The target is an NmrA family NAD(P)-binding protein from Actinomycetes. The site combines an exposed beta strand with neighbouring loops and helices that carry both hydrophobic and charged side chains.

Target sequence: MFTKYGVPTTFLRTTFYFDAFINGMPPARGEDGRLTISMPMADRLLSGIASEDIGRTAFAILKRGTEFIGETVSIAGDHLTGKEYAAGLSDVLGEEVVYQPPTWEDYRAFPFPLAIEFSNMFQFYAEDADRFTGDRDLAKVRALNPSLQSFATWLEAHKDELKSAQN

Starting 63-residue minibinder: QHSYDGPEIKFSRERPEVDFNPFYRDVLKGVAKFLRKEADDDDDVDDDLEEAVEALVKALESV

The binder pairs its first strand with the target's strand and rests two helices on the surface nearby. All structures and binding effects described here are computed predictions, not experimental observations. Each design is built on the current lead, initially the starting sequence, and substitutions always refer to the binder.

## Design 1: F34I and L35M

In the binder's first helix, Phe34 lies against target Ser51 and Glu52, and Leu35 against target Ala58 and Phe59. Replacing both leaves predicted binding about the same, so neither substitution is kept. Ile34 touches target Glu52 and Gly55, and Met35 target Gly55 and Ala58, apparently an even trade in packing.

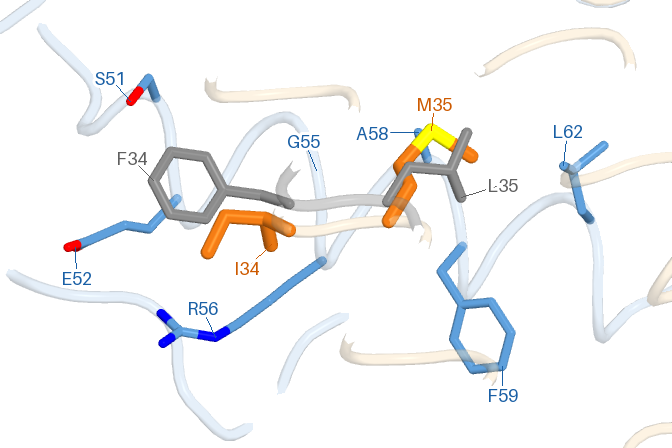
F34I and L35M (old side chains gray, new orange), with target residues in blue, including Glu52, Gly55 and Ala58. Here and below, any dashes link polar atoms that lie close in one sampled model; some don't hold up in repeat predictions, and the text doesn't count them.

## Design 2: F11S and N21V

Binder Phe11 pairs its backbone with target Thr10 and sets its ring among target Leu12, Ala58, Ile61 and Leu62, while binder loop residue Asn21 has no stable contact. This design is a poorer predicted binder and is dropped. Neither new residue holds a contact, and the binder shifts. Losing the hydrophobic ring is the likely cause, although N21V may contribute.

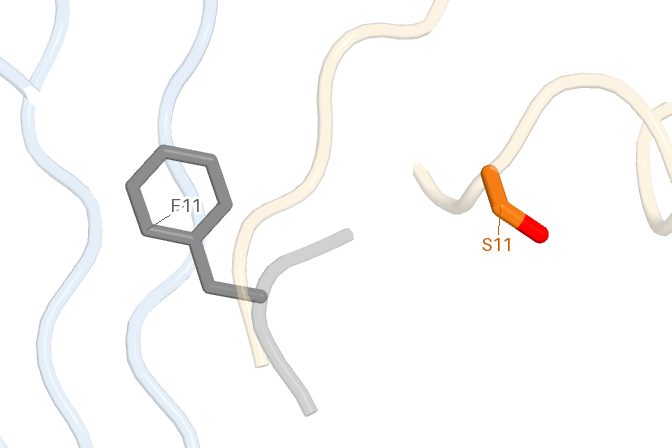
F11S, with the old binder superimposed on the new pose.

## Design 3: D5E

Asp5, in the binder's opening loop, forms salt bridges with target Arg13 and Arg131 and a backbone hydrogen bond to target Arg136. Predicted affinity hardly moves with glutamate, and the current lead stays. Both bridges survive while the hydrogen bond goes, suggesting that either acid can serve these arginines.

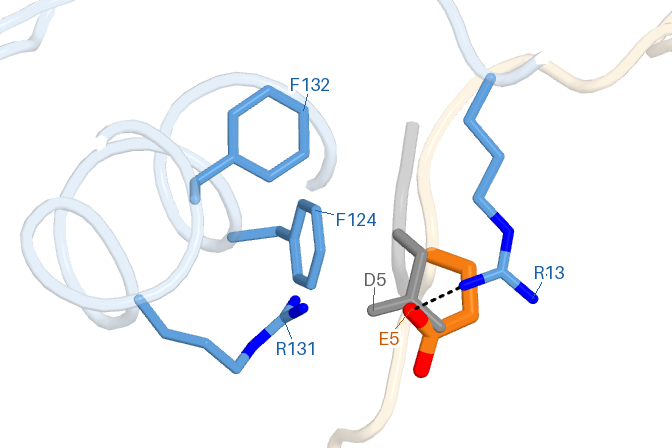
D5E beside target Arg13, Phe124, Arg131 and Phe132.

## Design 4: I9E

Binder Ile9 sits mid-strand, hydrogen bonded backbone to backbone with target Leu12. With glutamate, predicted binding is weaker, so isoleucine stays. Glu9 finds no lasting partner, the binder moves, and its Pro7 loses its hydrogen bonds to target Thr14. A charge beside the target's nonpolar Leu12 probably unsettles the strand pairing.

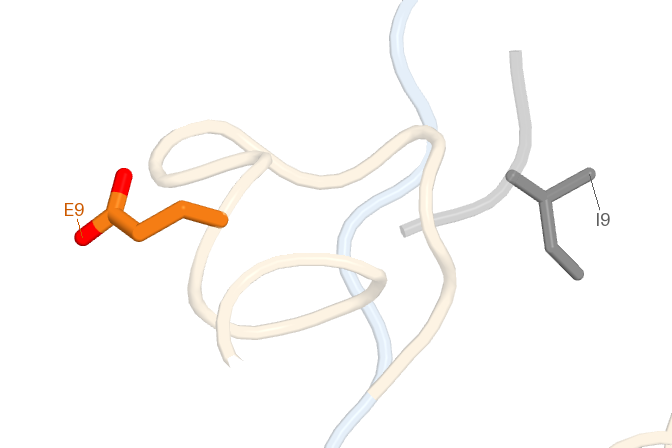
I9E, with the old binder overlaid on the new pose.

## Design 5: F11Y

This adds a hydroxyl to binder Phe11, whose ring occupies the hydrophobic patch around target Leu12 and Ile61. Predicted affinity is similar, and the substitution is not adopted. Tyr11 keeps the pairing with target Thr10 and touches Ile61, but leaves Leu12, Ala58 and Leu62. New contacts elsewhere, with target Asn120 and Met121, may compensate.

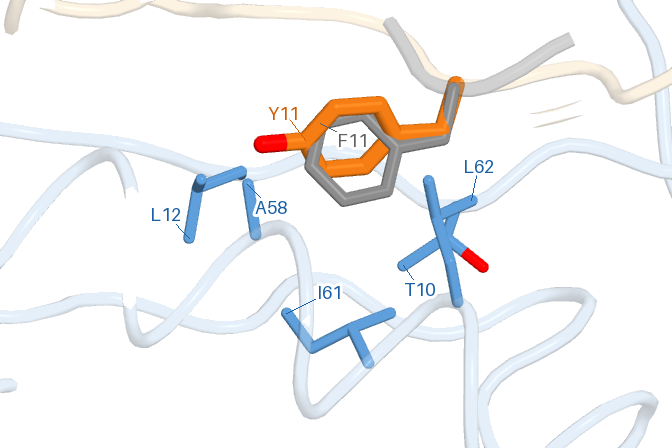
F11Y among target Thr10, Leu12, Ala58, Ile61 and Leu62.

## Design 6: D5E and Y24D

Binder Asp5, which bridges to target Arg13 and Arg131, is lengthened again, while Tyr24, resting on target Tyr17 from the binder's first helix, becomes aspartate. The result is a better predicted binder and becomes the current lead. Glu5 retains the aspartate's contacts, and Asp24 adds a hydrogen bond to target Tyr17. Since D5E alone is neutral, the gain probably comes from giving that tyrosine a polar partner, possibly with help from Glu5.

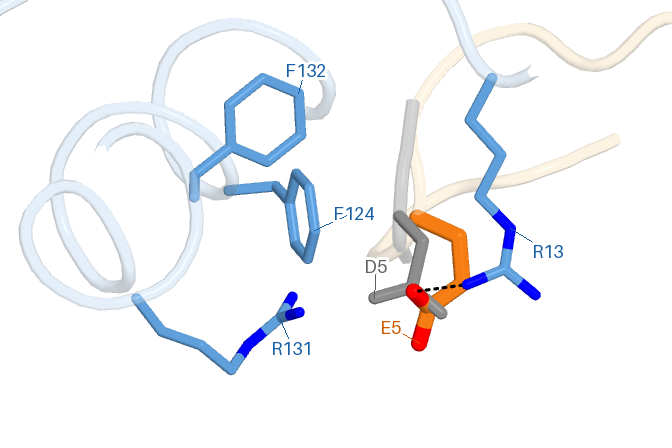
D5E with target Arg13, Phe124, Arg131 and Phe132.

## Design 7: P7A and N21K

Both positions are in binder loops. Pro7 hydrogen bonds through its backbone to target Thr14 and touches target Thr15 and Tyr17, whereas Asn21 has no regular partner. Predicted affinity is higher, and both substitutions carry forward. Ala7 keeps the hydrogen bonds without the packing, Lys21 forms a salt bridge with target Glu117, and binder Glu5 gains one with target Arg136. Charge pairing and a more adaptable loop could both help, but their effects cannot be separated.

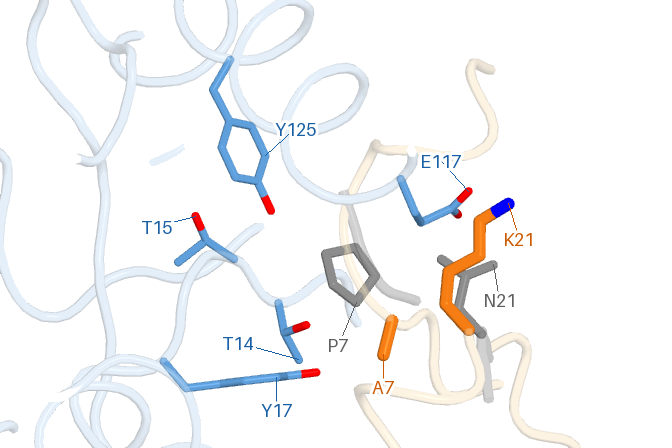
P7A and N21K near target Thr14, Thr15, Tyr17 and Glu117.

## Design 8: K10T and V31I

Lys10 on the binder's strand lies against target Phe11, and Val31 in its first helix meets target Ser51 and Ile54. Predicted binding is weaker, so the pair is discarded. Both new residues keep those partners, leaving no clear explanation in the contacts. The extra carbon of isoleucine might crowd a close fit.

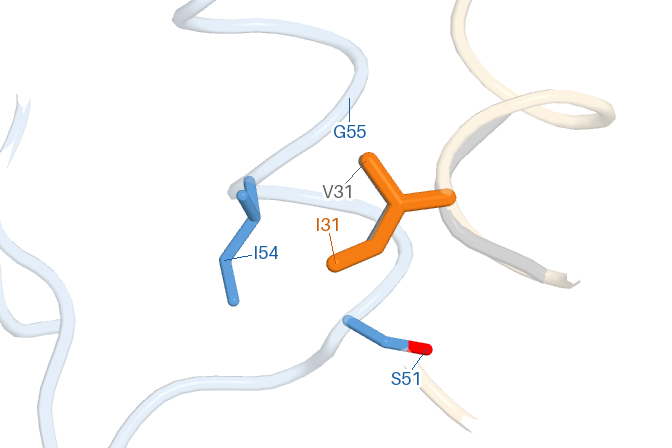
V31I facing target Ser51, Ile54 and Gly55.

## Design 9: Y4P and A7I

In the binder's opening loop, Tyr4 covers target Asn120, Met121 and Phe124, and Ala7 hydrogen bonds to target Thr14. The pair lowers predicted affinity and is not kept. Pro4 reaches only target Phe124, Ile7 keeps its bonds and adds contact with target Tyr17, and binder Glu5 loses its bridge to target Arg136. Proline may constrain the loop unfavorably, though isoleucine could share responsibility.

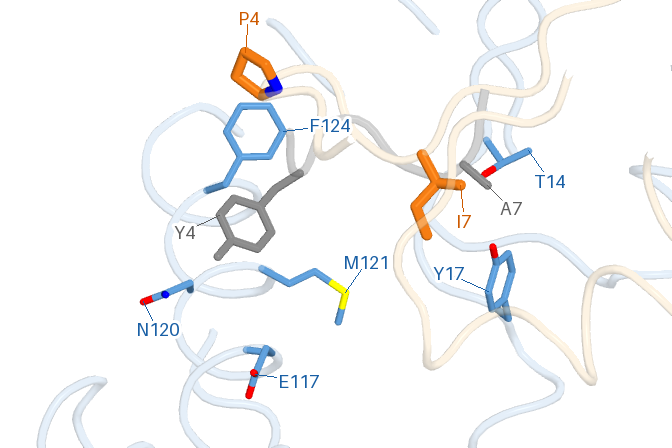
Y4P and A7I near target Thr14, Tyr17, Asn120, Met121 and Phe124.

## Design 10: R15H

Arg15, in the loop after the binder's first strand, has no persistent target contact in the current lead. Histidine makes little difference to predicted binding, and arginine stays. His15 is equally unengaged, which probably explains the tolerance.

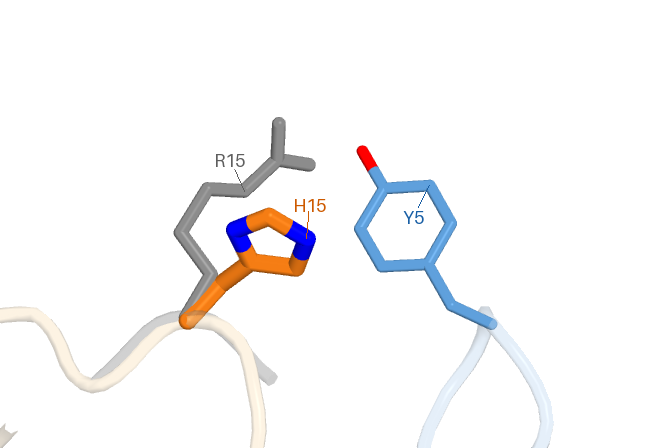
R15H near target Tyr5.

## Design 11: Y4L and F23Y

Binder Tyr4 touches target Asn120, Met121 and Phe124, while Phe23 in the binder's first helix meets target Glu117, Phe118 and Met121. This is a comparable predicted binder, so the current lead stands. Tyr23 keeps the same neighbours, and Leu4 retains only target Phe124. Proline is also limited to that one contact, so reduced packing alone seems unlikely to explain design 9.

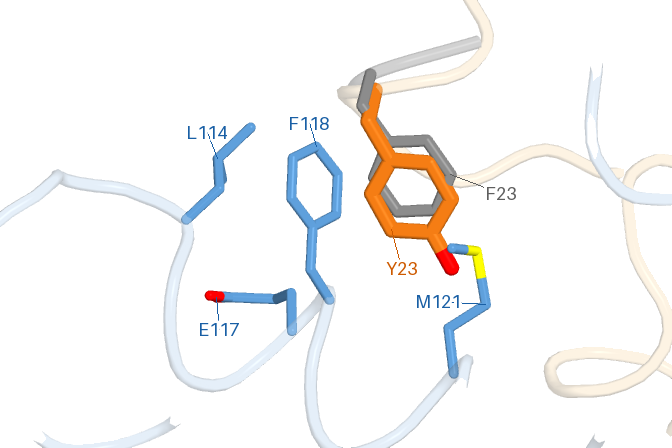
F23Y against target Leu114, Glu117, Phe118 and Met121.

## Design 12: E8L and F34L

Glu8 on the binder's strand lies over target Phe11 and Arg13, forming a salt bridge with the arginine, and binder Phe34 contacts target Ser51 and Glu52. Predicted binding is far weaker, and the design is rejected. The binder cannot be placed reliably, so no new contacts can be read. Because position 34 accepts isoleucine in design 1, removing the salt bridge is the stronger suspect, but neither substitution is tested alone.

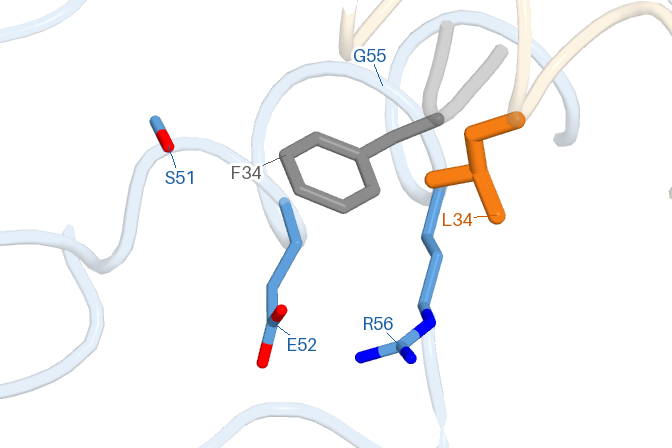
F34L with target Ser51, Glu52, Gly55 and Arg56.

## Design 13: F11L

Binder Phe11, paired with target Thr10 and nestled against target Leu12, Ala58, Ile61 and Leu62, now becomes leucine. Predicted binding is stronger, making this the current lead. Leu11 preserves the pairing and all those neighbours except Leu62, and binder Ser12 now touches target Thr9. A compact hydrophobic side chain may let the strand settle better than either aromatic ring does, while covering a patch that serine cannot.

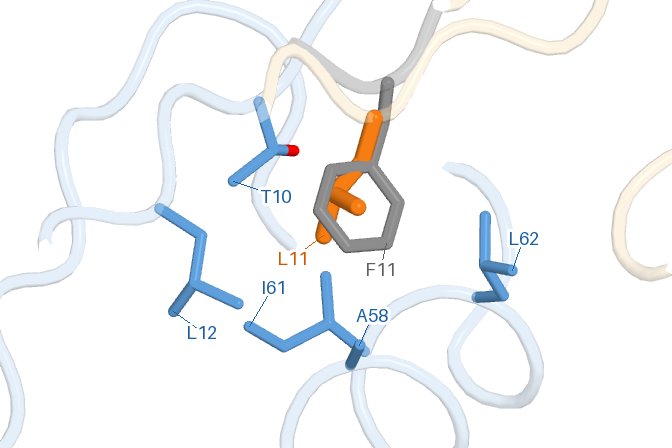
F11L among target Thr10, Leu12, Ala58, Ile61 and Leu62.

## Design 14: E38T

Glu38, late in the binder's first helix, leans on target Arg56 and Phe59. Predicted affinity is essentially unchanged with threonine, which is not retained. Thr38 touches both residues too, suggesting that the negative charge is dispensable.

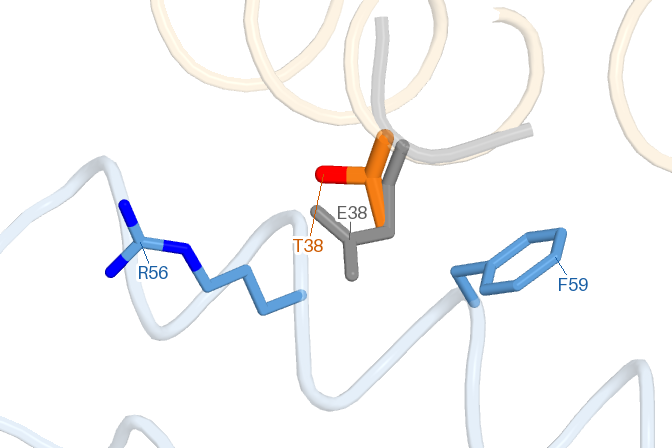
E38T beside target Arg56 and Phe59.

## Design 15: Y4P and V27A

Binder Tyr4 spans target Asn120, Met121 and Phe124, and Val27 in the binder's first helix touches target Tyr17. Changing both gives a poorer predicted binder, which is set aside. Pro4 only grazes target Phe124, while Ala27 still reaches target Tyr17. This second decline with proline suggests that it suits the loop badly, although Y4P is never isolated.

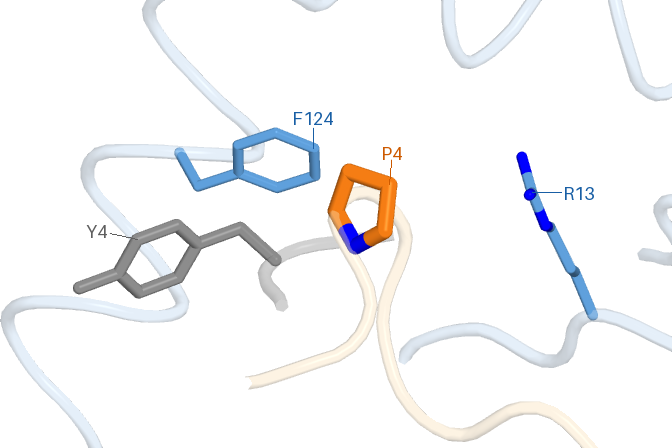
Y4P near target Arg13 and Phe124, with the old binder superimposed on the new pose.

## Design 16: E17D and E38L

Glu17 on the binder's second strand lacks a consistent contact, and binder Glu38 rests on target Arg56 and Phe59. Predicted binding stays level, and the current lead is unchanged. Asp17 just brushes target Tyr5, and Leu38 keeps both of the glutamate's neighbours, again suggesting that position 38 needs no charge.

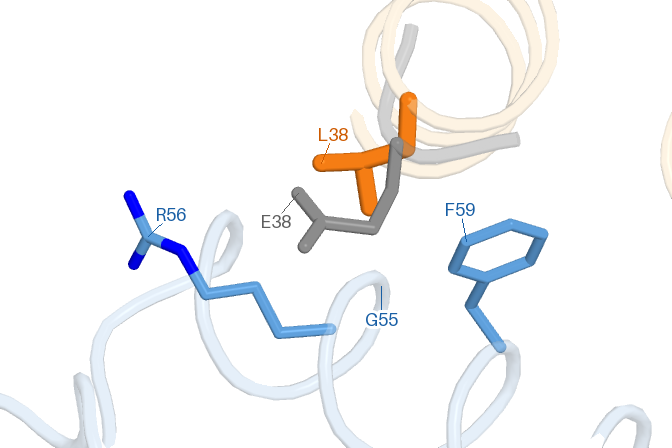
E38L next to target Gly55, Arg56 and Phe59.

## The resulting binder

Design 13 is the best overall, carrying D5E, P7A, F11L, N21K and Y24D. Its predicted affinity is far higher than that of the starting design, and its interface is modelled with confidence.

Final sequence: QHSYEGAEIKLSRERPEVDFKPFDRDVLKGVAKFLRKEADDDDDVDDDLEEAVEALVKALESV

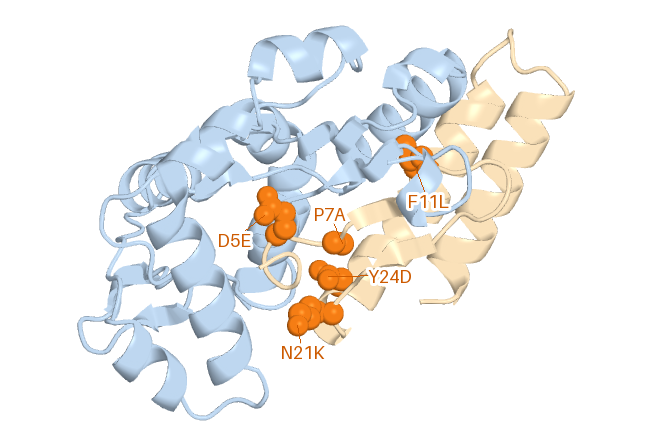
The final complex, with the target pale blue, the binder pale orange and the substituted side chains as orange spheres.

## What this target wants

The predictions favor a binder whose positions 7, 9 and 11 pair through the backbone with target Thr14, Leu12 and Thr10. They favor hydrophobic side chains at 9 and 11, with isoleucine at 9 and leucine the best tried at 11.

Around that strand, they favor complementary polar groups: acids at binder positions 5 and 8 for target Arg131 and Arg13, aspartate at 24 for target Tyr17, and lysine at 21, introduced together with Ala7, near target Glu117. Binder Tyr4 and Phe23 cover the target helix around Met121, while binder Leu35, Val45, Leu49 and Val53 gather on target Phe59, a largely untested cluster. Binder positions 15 and 38 appear permissive.

The clearest thing to avoid is an acid at binder position 9. Paired substitutions also caution against removing the acid at 8, placing serine at 11 or proline at 4, and combining K10T with V31I.